The target was a bacterial GTP pyrophosphokinase, (p)ppGpp synthetase II, or a portion of it. The site on it consisted of helical surface and adjoining loops, and the binder was an antibody Fv with a heavy and a light chain.

Target sequence: MYLFDSLKEVATQYLPESQIEALRQAYLIARDAHEGQTRSSGEPYIIHPIAVARILAEMRLDYETLMAALLHDVIEDTEVTKEDLDSRFGSTVAELVDGVSKLDKLKFRDRKEAQAENFRKMIMPWPMISA

Starting antibody: VH: QVQLQQSGADLVRPGASVKLSCTASGFDFELSLMHWVKQRPEQGLEWIGRILPVFGAIKYAPKFQDKATLTADTSSNTAYLQLSSLTSEDTAVYYCGRIYIDASWGQGTTLTVSS VL: DIVMTQSQKLMSTSVGDRVSITCKASQIVKYAVAWYQQKPGQSPKPLIYLSSYRQTGVPDRFTGSGSGTDFTLTINNVQSDDLADYFCLQNHKLPYTFGAGTKLELK

Structure prediction before any mutation:
């Protein structure tokens, strides 16, 4: 619960309570799905998806994008399926999570891509560097 | 307040089946991984499996894959452990609970299998 | 299966002492070790998760440490209420496995 607070404090500035509740539910599923997993530093792995989601919330992205950031490794790491996510959170979230998971499997051997860059590409809309 | 109330002690004959229950309150049961653990004095604690109630997603320890069936009823916040083809080796105390962040365990159910 | 070994089955101590209970994994489990306390006739009480994180409500005199294969639960300023069995759990790789336990008793 307390690990979610860092995201909640940013998200409550612009999202309605019903969407904050949806984020909380996504967090709980992701947290338990990463049971026993850690970052190399020994911290609970769930800290990573939360940090990404907080960055996206500081950019005021929609709640489906924040939920996808929280859930982005759940299909890869657990028995939870894309269909499960669709049934609970809707097709937008399920498609986003599934898309990020499949891209991670197609690692490019010839390129030294930062994991964060590939993740940002799938989660964050491409910056409109047009004009 | 978090509570996990397990069903009462049971005495059953070999060959029968039994269904143990675990009713939760005070936390988001449907969104929490629920684990089952068997405890015997000489064999210690053994992990049986886990279920994520909202999706019915289950993992079993291989030793229990043909012995145990995990189910959950999200409308009643109750997890179930069914044990089939009971033998004296199934005599144990069985616990349900969460084992990670915000861990909590029920009080245990004593199962005795006796001829 | 990963074997979790608690080499000390019984430890005797006095109130106020510092006690360290060890747990060794047969394979690398990174930080995925939890510690539990169990008193006679009671269910296990969670103390520590991910090697060193205290569960809510656990006194700060209980500390956990270690990574890889070697893990320690340290109890500072032992109280009479700490008389119990202590066991570790690895939740790194399925199936999850428990140590056989260490009984802590007062001299």
């Amino acid at each position: 619960m307390y690990l979610f607070d860092s995201l909640k404090e940013v998200a409550t500035q612009y999202l309605p309570e019903s969407q904050i509740e949806a984020l909380r539910q996504a967090y709980l599923i992701a947290r338990d799905a990463h049971e026993g997993q850690t970052r190399s530093s020994g911290e609970p792995y769930i800290i990573h998806p939360i940090a990404v989601a907080r960055i996206l919330a500081e950019m005021r992205l929609d709640y489906e994008t924040l939920m996808a950031a929280l859930l982005h490794d759940v299909i890869e790491d657990t028995e939870v399926t894309k269909e499960d996510l669709d049934s609970r959170f809707g097709s937008t979230v399920a498609e986003l999570v599934d898309g990020v998971s499949k891209l991670d499997k197609l690692k490019f051997r010839d390129r030294k891509e930062a994991q964060a860059e590939n993740f940002r590409k799938m989660i964050m809309p491409w910056p409109m560097i047009s004009a | 307040q978090v509570q996990l109330q397990q069903s009462g002690a049971d005495l059953v004959r070999p060959g029968a089946s039994v269904k143990l229950s675990c009713t939760a309150s005070g936390f988001d049961f449907e969104l929490s991984l629920m684990h089952w653990v068997k405890q015997r004095p000489e064999q210690g604690l053994e992990w049986i499996g886990r279920i994520l109630p909202v999706f019915g997603a289950i993992k079993y320890a291989p030793k229990f894959q043909d012995k145990a069936t995990l189910t959950a009823d999200t409308s009643s916040n109750t997890a179930y452990l069914q044990l089939s083809s009971l033998t004296s080796e199934d005599t144990a105390v069985y616990y349900c609970g969460r084992i990670y962040i915000d861990a909590s365990w029920g009080q245990g159910t004593t199962l005795t299998v006796s001829s | 299966d990963i074997v979790m070994t608690q080499s000390q089955k019984l430890m005797s101590t006095s109130v106020g002492d510092r006690v360290s209970i060890t747990c060794k994994a047969s394979q690398i489990v990174k930080y995925a070790v939890a510690w539990y306390q169990q008193k006679p006739g009671q269910s296990p009480k969670p103390l520590i998760y991910l090697s060193s994180y205290r569960q809510t409500g656990v006194p700060d005199r209980f500390t956990g440490s270690g990574s890889g294969t070697d893990f320690t639960l340290t109890i500072n300023n032992v109280q009479s209420d700490d008389l119990a069995d202590y066991f570790c759990l690895q939740n790194h790789k399925l199936p999850y496995t428990f140590g056989a336990g260490t009984k802590l008793e007062l001299k």

Residues are numbered sequentially along each chain, not by an antibody convention. All structures and effects described here were computed from models of the interface, and none was measured.

In the starting model, the target's Glu35 was surrounded by heavy Leu33, His35, Arg50, Ile99 and Tyr100 and light Tyr96. Heavy CDR-H3 lay against target Arg31, heavy Leu31 and Phe55 met the helical surface around Ile29, and the light chain covered the loop from Gly36 to Pro44. Each variant was built on and compared with the incumbent, the best design up to that point.

Heavy Tyr100Arg gave a large predicted loss. The CDR-H3 tyrosine had rested against target Arg31 and Glu35, whereas the variant could not be placed reliably. A positive charge beside Arg31 may have been unwelcome, but there were no dependable new contacts to confirm this.

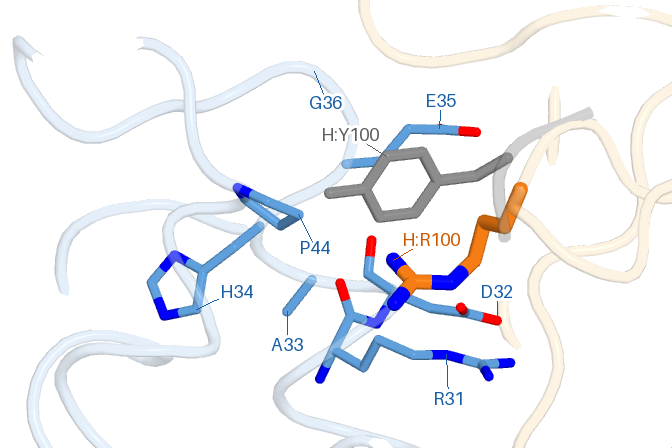
Heavy Tyr100Arg laid onto the incumbent's pose near target Arg31 and Glu35, with the old side chain gray, the new one orange and target residues blue. Throughout, dashed lines are the polar contacts of just the one model drawn; only those that persist from model to model count as bonds in the text.

Heavy Tyr100Leu was predicted to be strongly deleterious. Leucine kept the contact with Glu35 but not Arg31. Heavy Ile101 moved against Glu35, while heavy Ile99 lost touch with it and heavy His35 lost its hydrogen bond. The short, branched side chain may have unsettled the arrangement around that glutamate.

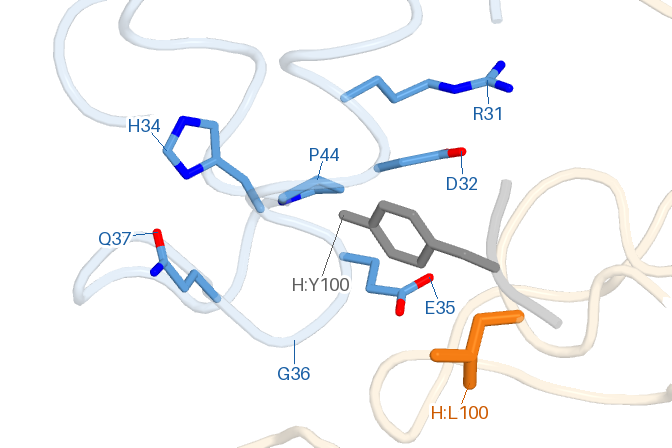
Heavy Tyr100Leu beside target Arg31 and Glu35.

With light Tyr96Arg, predicted binding was essentially unchanged. The CDR-L3 tyrosine's hydrogen bond and packing with Glu35 became a salt bridge. Light Asn91 also met Glu35, and heavy Tyr100 lost contact with Arg31. The new charge pair apparently only replaced what was given up, and the edit was not kept.

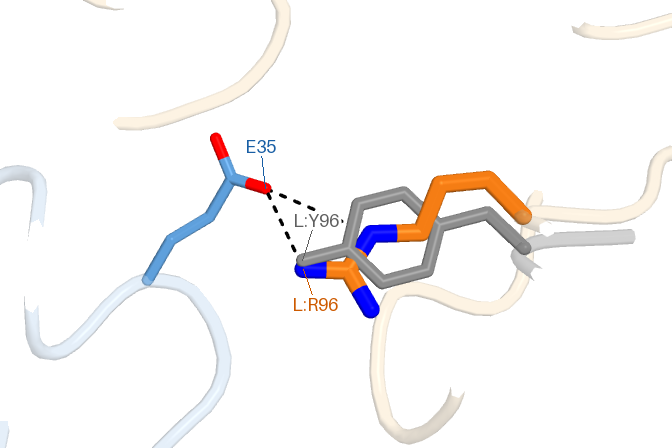
Light Tyr96Arg beside target Glu35.

Heavy Leu33Ser, in CDR-H1, reduced predicted binding. The backbone hydrogen bond to target Asp32 survived, but serine could not reproduce leucine's packing against Asp32 and Glu35. Heavy His35 and Ile99 also lost their contacts with Glu35, suggesting that a larger side chain here supported its neighbours.

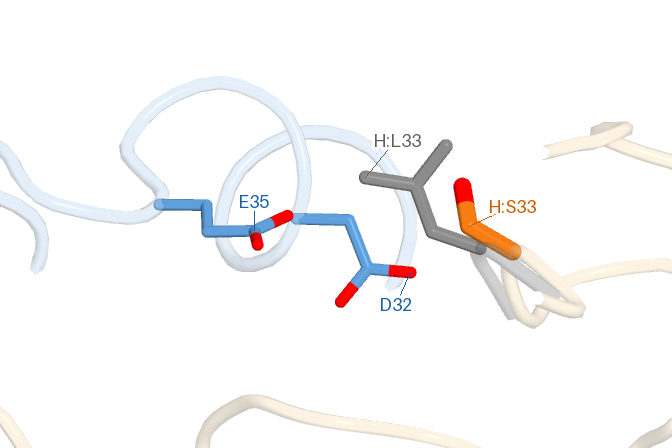
Heavy Leu33Ser beside target Asp32 and Glu35.

Heavy Val54Trp and Tyr100His together were predicted to destabilize the complex greatly. The CDR-H2 valine had touched target Arg88, and the tyrosine Arg31 and Glu35. No trustworthy arrangement emerged, so crowding by tryptophan could not be distinguished from any effect of the smaller, more polar histidine.

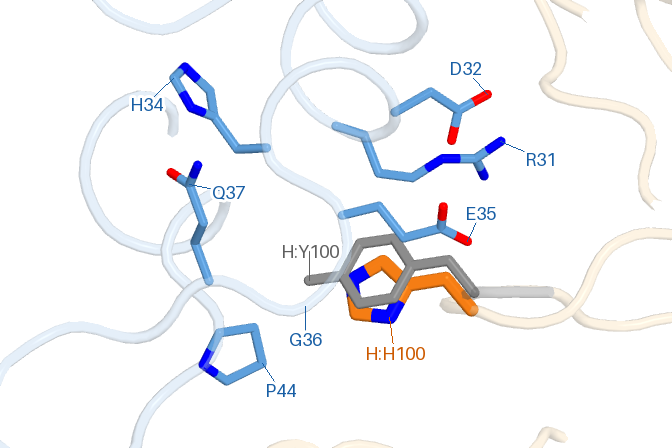
Heavy Tyr100His beside target Arg31 and Glu35.

Predicted affinity decreased sharply with heavy Asp28Gln and Phe55Met. Asp28 in CDR-H1 had formed a salt bridge with target Arg24 and touched Leu28, while Phe55 in CDR-H2 had lain against Ile29, Val80, Asp84 and Arg88. The variant's placement was uncertain, and losing either the charge or the broad ring could have been responsible.

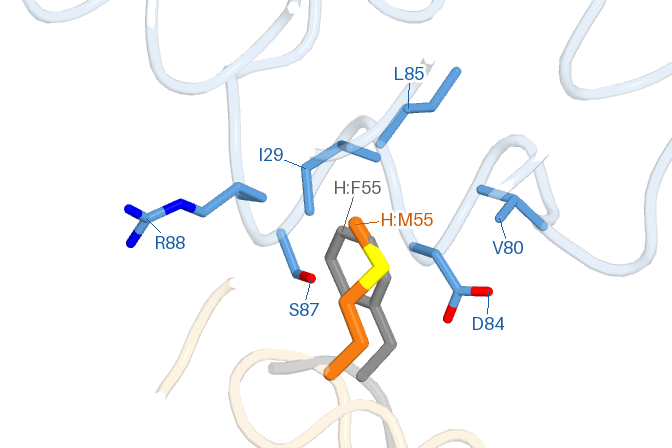
Heavy Phe55Met among target Ile29, Val80, Asp84 and Arg88.

For heavy Arg50Thr, a large loss was predicted. This CDR-H2 arginine had formed salt bridges with target Glu35 and Glu79, and without it the model found no dependable binding position. Threonine probably lacked both the reach and the charge for this acidic patch.

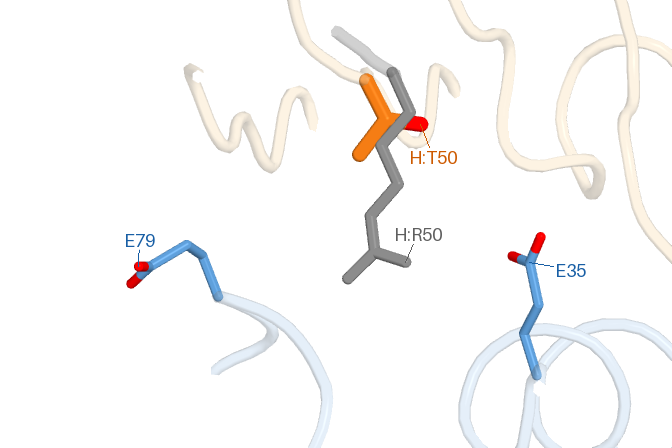
Heavy Arg50Thr near target Glu35 and Glu79.

Heavy His35Ile greatly reduced predicted binding. The CDR-H1 histidine had hydrogen-bonded to target Glu35, which an isoleucine side chain cannot do. The variant's position was unreliable, but a plausible cost was leaving an enclosed carboxylate short of a polar partner.

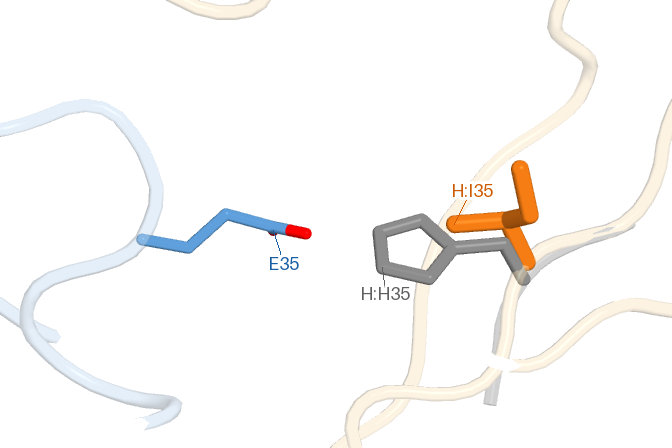
Heavy His35Ile laid onto the incumbent's pose near target Glu35.

The pairing of heavy Ile101Ser with light Tyr31Phe was predicted to be highly deleterious. In CDR-H3, serine only grazed the Arg31 that isoleucine had leaned against. In CDR-L1, the ring shifted from target Ser41 and Gly42 to Thr38 and Gly42. Thinner packing at Arg31 or the missing hydroxyl might have mattered, but neither edit was tested alone.

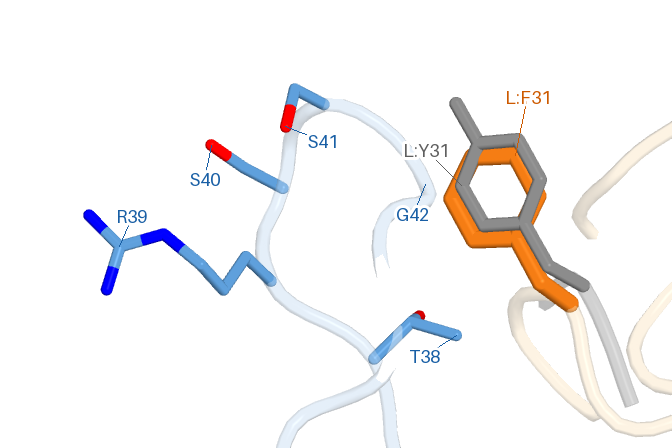
Light Tyr31Phe beside target Thr38, Ser41 and Gly42.

Heavy Phe55Leu with light Tyr31Leu brought a steep decrease in predicted affinity. The edits removed the rings that had covered the Ile29 and Val80 patch and the Ser41 and Gly42 loop, and the complex could not be modelled with confidence. Leucine may have offered too little surface at either site.

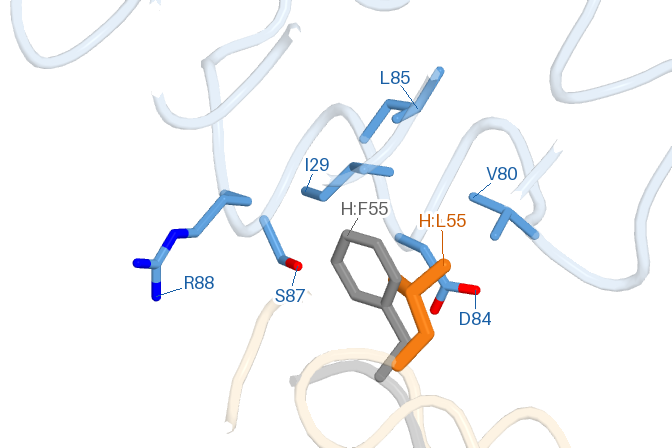
Heavy Phe55Leu laid onto the incumbent's pose among target Ile29, Val80, Asp84 and Arg88.

Heavy Ile101Met produced a predicted gain. Isoleucine had contacted only Arg31, whereas methionine also reached target Leu3 and Pro44. Its longer, flexible side chain seemed to find nonpolar surface beyond the range of the branched one. This variant became the incumbent.

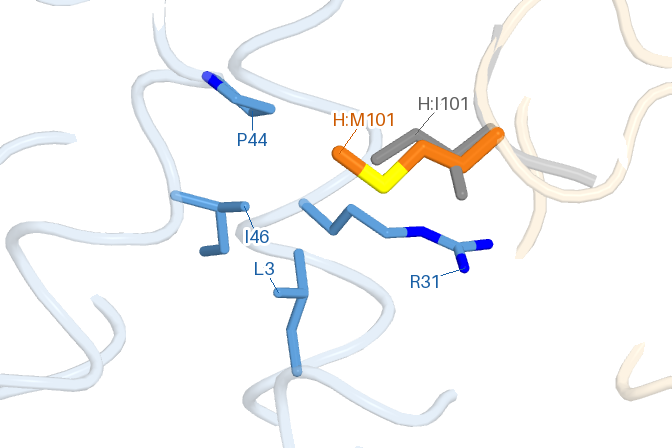
Heavy Ile101Met among target Leu3, Arg31 and Pro44.

Heavy Leu52Val and Lys59Asn, both in CDR-H2, were together predicted to destabilize the complex. Leucine had brushed target Val80, but valine made no consistent contact, and asparagine scarcely reached the Glu79 that lysine had lain against. Although light Tyr96 gained packing with Glu35, shortening these side chains probably drew the loop's surface away from the target.

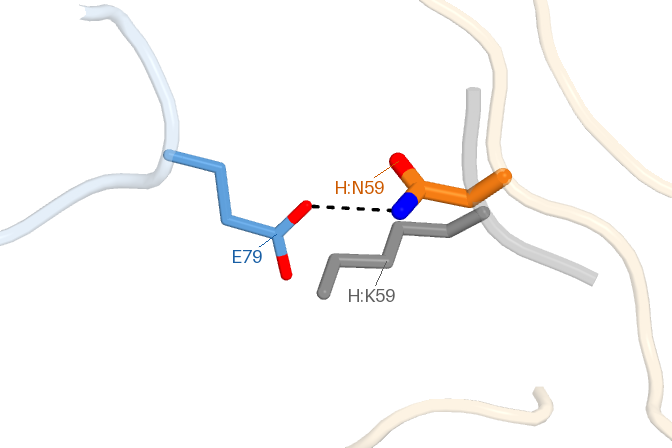
Heavy Lys59Asn near target Glu79.

Predicted binding was improved by heavy Leu33Lys with Leu52Phe. Lysine retained the backbone hydrogen bond and packing with Asp32, added a hydrogen bond to that residue's backbone, and formed a salt bridge with Glu35. Phenylalanine settled against Ile29, Asp32 and Ala33, where leucine had only skimmed Val80.

Around them, heavy Val54 gained Ile29, and light Asn91 and Tyr96 engaged Glu35 through a hydrogen bond and packing, respectively. Heavy Arg50 gave up its bridge to Glu35, Phe55 lost Arg88, and Lys59 lost Glu79. Better charge pairing and fuller packing were both plausible contributors, and the edits were carried forward together in the new incumbent.

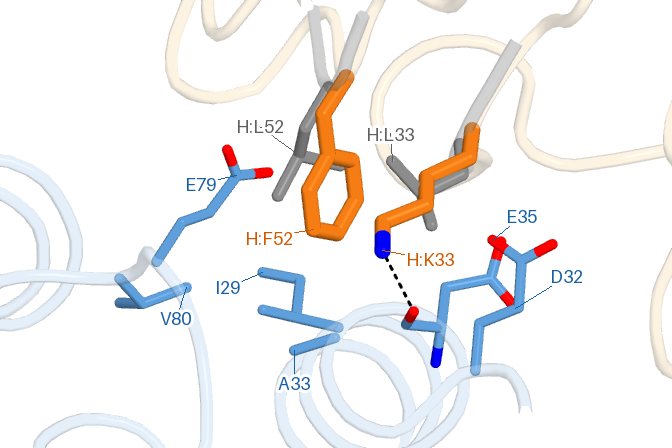
Heavy Leu33Lys and Leu52Phe near target Ile29, Asp32, Ala33 and Glu35.

Heavy Asp102Glu, in CDR-H3, was predicted to be neutral. Glutamate preserved the salt bridge with Arg31, added packing against it, and hydrogen-bonded to the backbone of target Met1. Light Asn91, however, lost its hydrogen bond to Glu35. Either acid seemed adequate, and aspartate stayed.

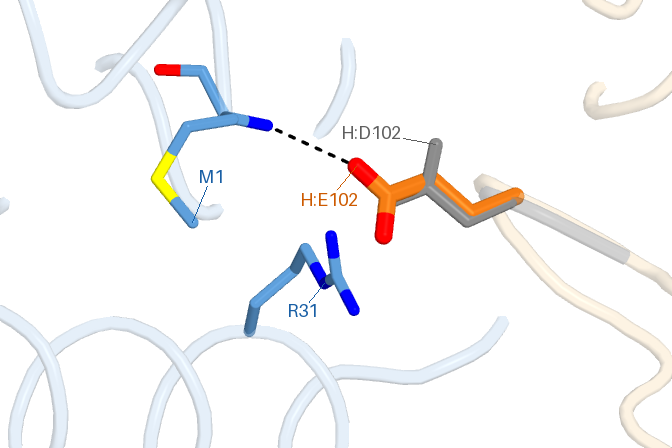
Heavy Asp102Glu beside target Met1 and Arg31.

Heavy Leu31Met with Phe52Glu led to a predicted loss. Methionine kept leucine's contacts with Gln25, Leu28 and Ile29 and added Arg88, but glutamate held none of phenylalanine's. Heavy Lys33 lost its backbone hydrogen bond to Asp32, and heavy Tyr100 lost Arg31. A new hydrogen bond from light Tyr96 to Glu35 and relief of the like-charge approach between heavy Arg98 and Arg31 did not compensate. An acid near Asp32 was the likelier cause, though it was not isolated.

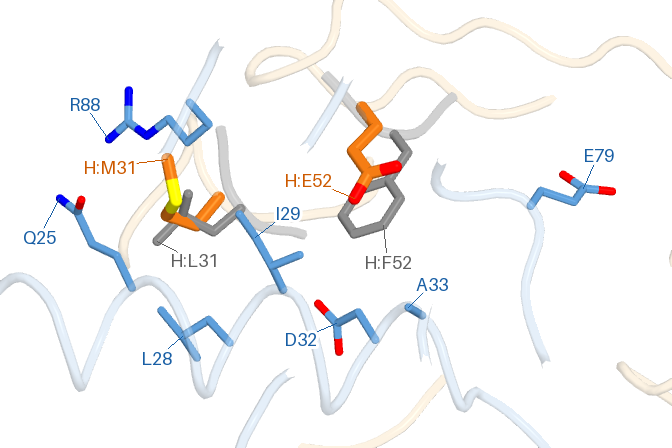
Heavy Leu31Met and Phe52Glu near target Leu28, Ile29, Asp32 and Arg88.

Heavy Tyr100Met left predicted affinity about the same and was not adopted. Methionine touched Glu35 but not Arg31. Light Tyr96 gained a hydrogen bond to Glu35, heavy Lys33 and light Asn91 lost their polar links to it, and heavy Asp28 no longer sat close to the like-charged Glu21. Leucine had also missed Arg31, so that contact alone did not explain its large predicted loss. Methionine's flexibility, or the different incumbent, may have made the difference.

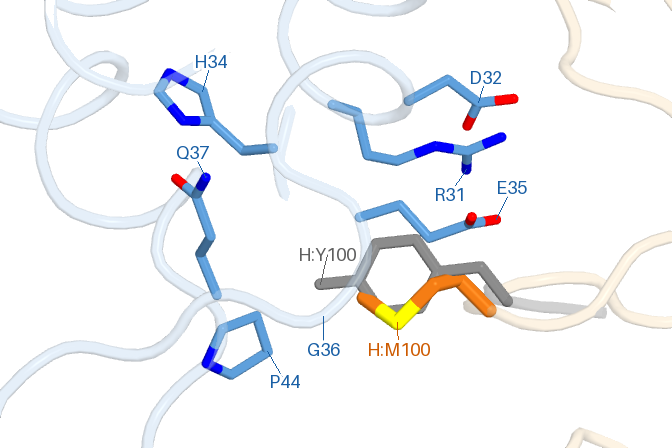
Heavy Tyr100Met beside target Arg31 and Glu35.

The best design overall carried heavy Leu33Lys, Leu52Phe and Ile101Met, with the light chain unchanged. Its interface was modelled with confidence and showed a large predicted gain over the start.

Final antibody: VH: QVQLQQSGADLVRPGASVKLSCTASGFDFELSKMHWVKQRPEQGLEWIGRIFPVFGAIKYAPKFQDKATLTADTSSNTAYLQLSSLTSEDTAVYYCGRIYMDASWGQGTTLTVSS VL: DIVMTQSQKLMSTSVGDRVSITCKASQIVKYAVAWYQQKPGQSPKPLIYLSSYRQTGVPDRFTGSGSGTDFTLTINNVQSDDLADYFCLQNHKLPYTFGAGTKLELK

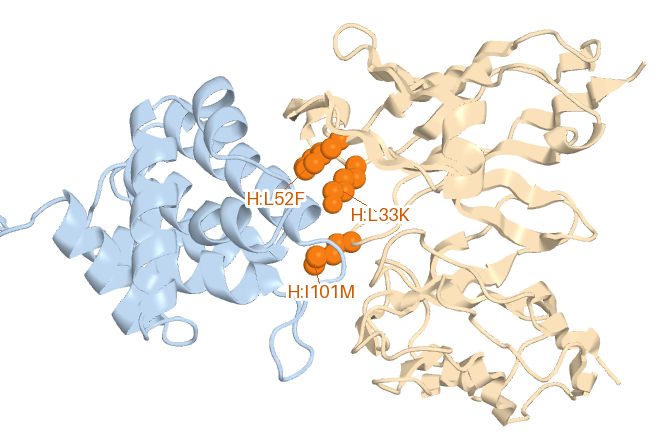
The whole final complex, with the target pale blue, the antibody pale orange and side chains that differ from the start as orange spheres.

The predictions favored a binder that surrounded target Glu35 with polar partners and supplied positive charge to the acidic patch it shared with Asp32 and Glu79. Heavy His35 and Arg50 were worth preserving, and lysine at heavy 33 was favored together with phenylalanine at heavy 52. Around target Ile29, the preferred surface was bulky and nonpolar, formed by heavy Leu31, Phe52, Val54 and Phe55, although the evidence there came from combined edits.

Near target Arg31, the models favored a long nonpolar methionine at heavy 101, accepted either acid at heavy 102, and tolerated tyrosine or methionine at heavy 100. Heavy Asp28 and Glu30 paired with target Arg24 and Arg88, while light Tyr31, Ala32, Leu50 and Tyr53 covered the Gly36 to Pro44 loop. The predictions argued against arginine or leucine at heavy 100, serine at heavy 33, and removing the polar side chain at heavy 35 or the charge at heavy 50. More tentatively, they disfavored an acid at heavy 52 and loss of the rings at heavy 55 and light 31.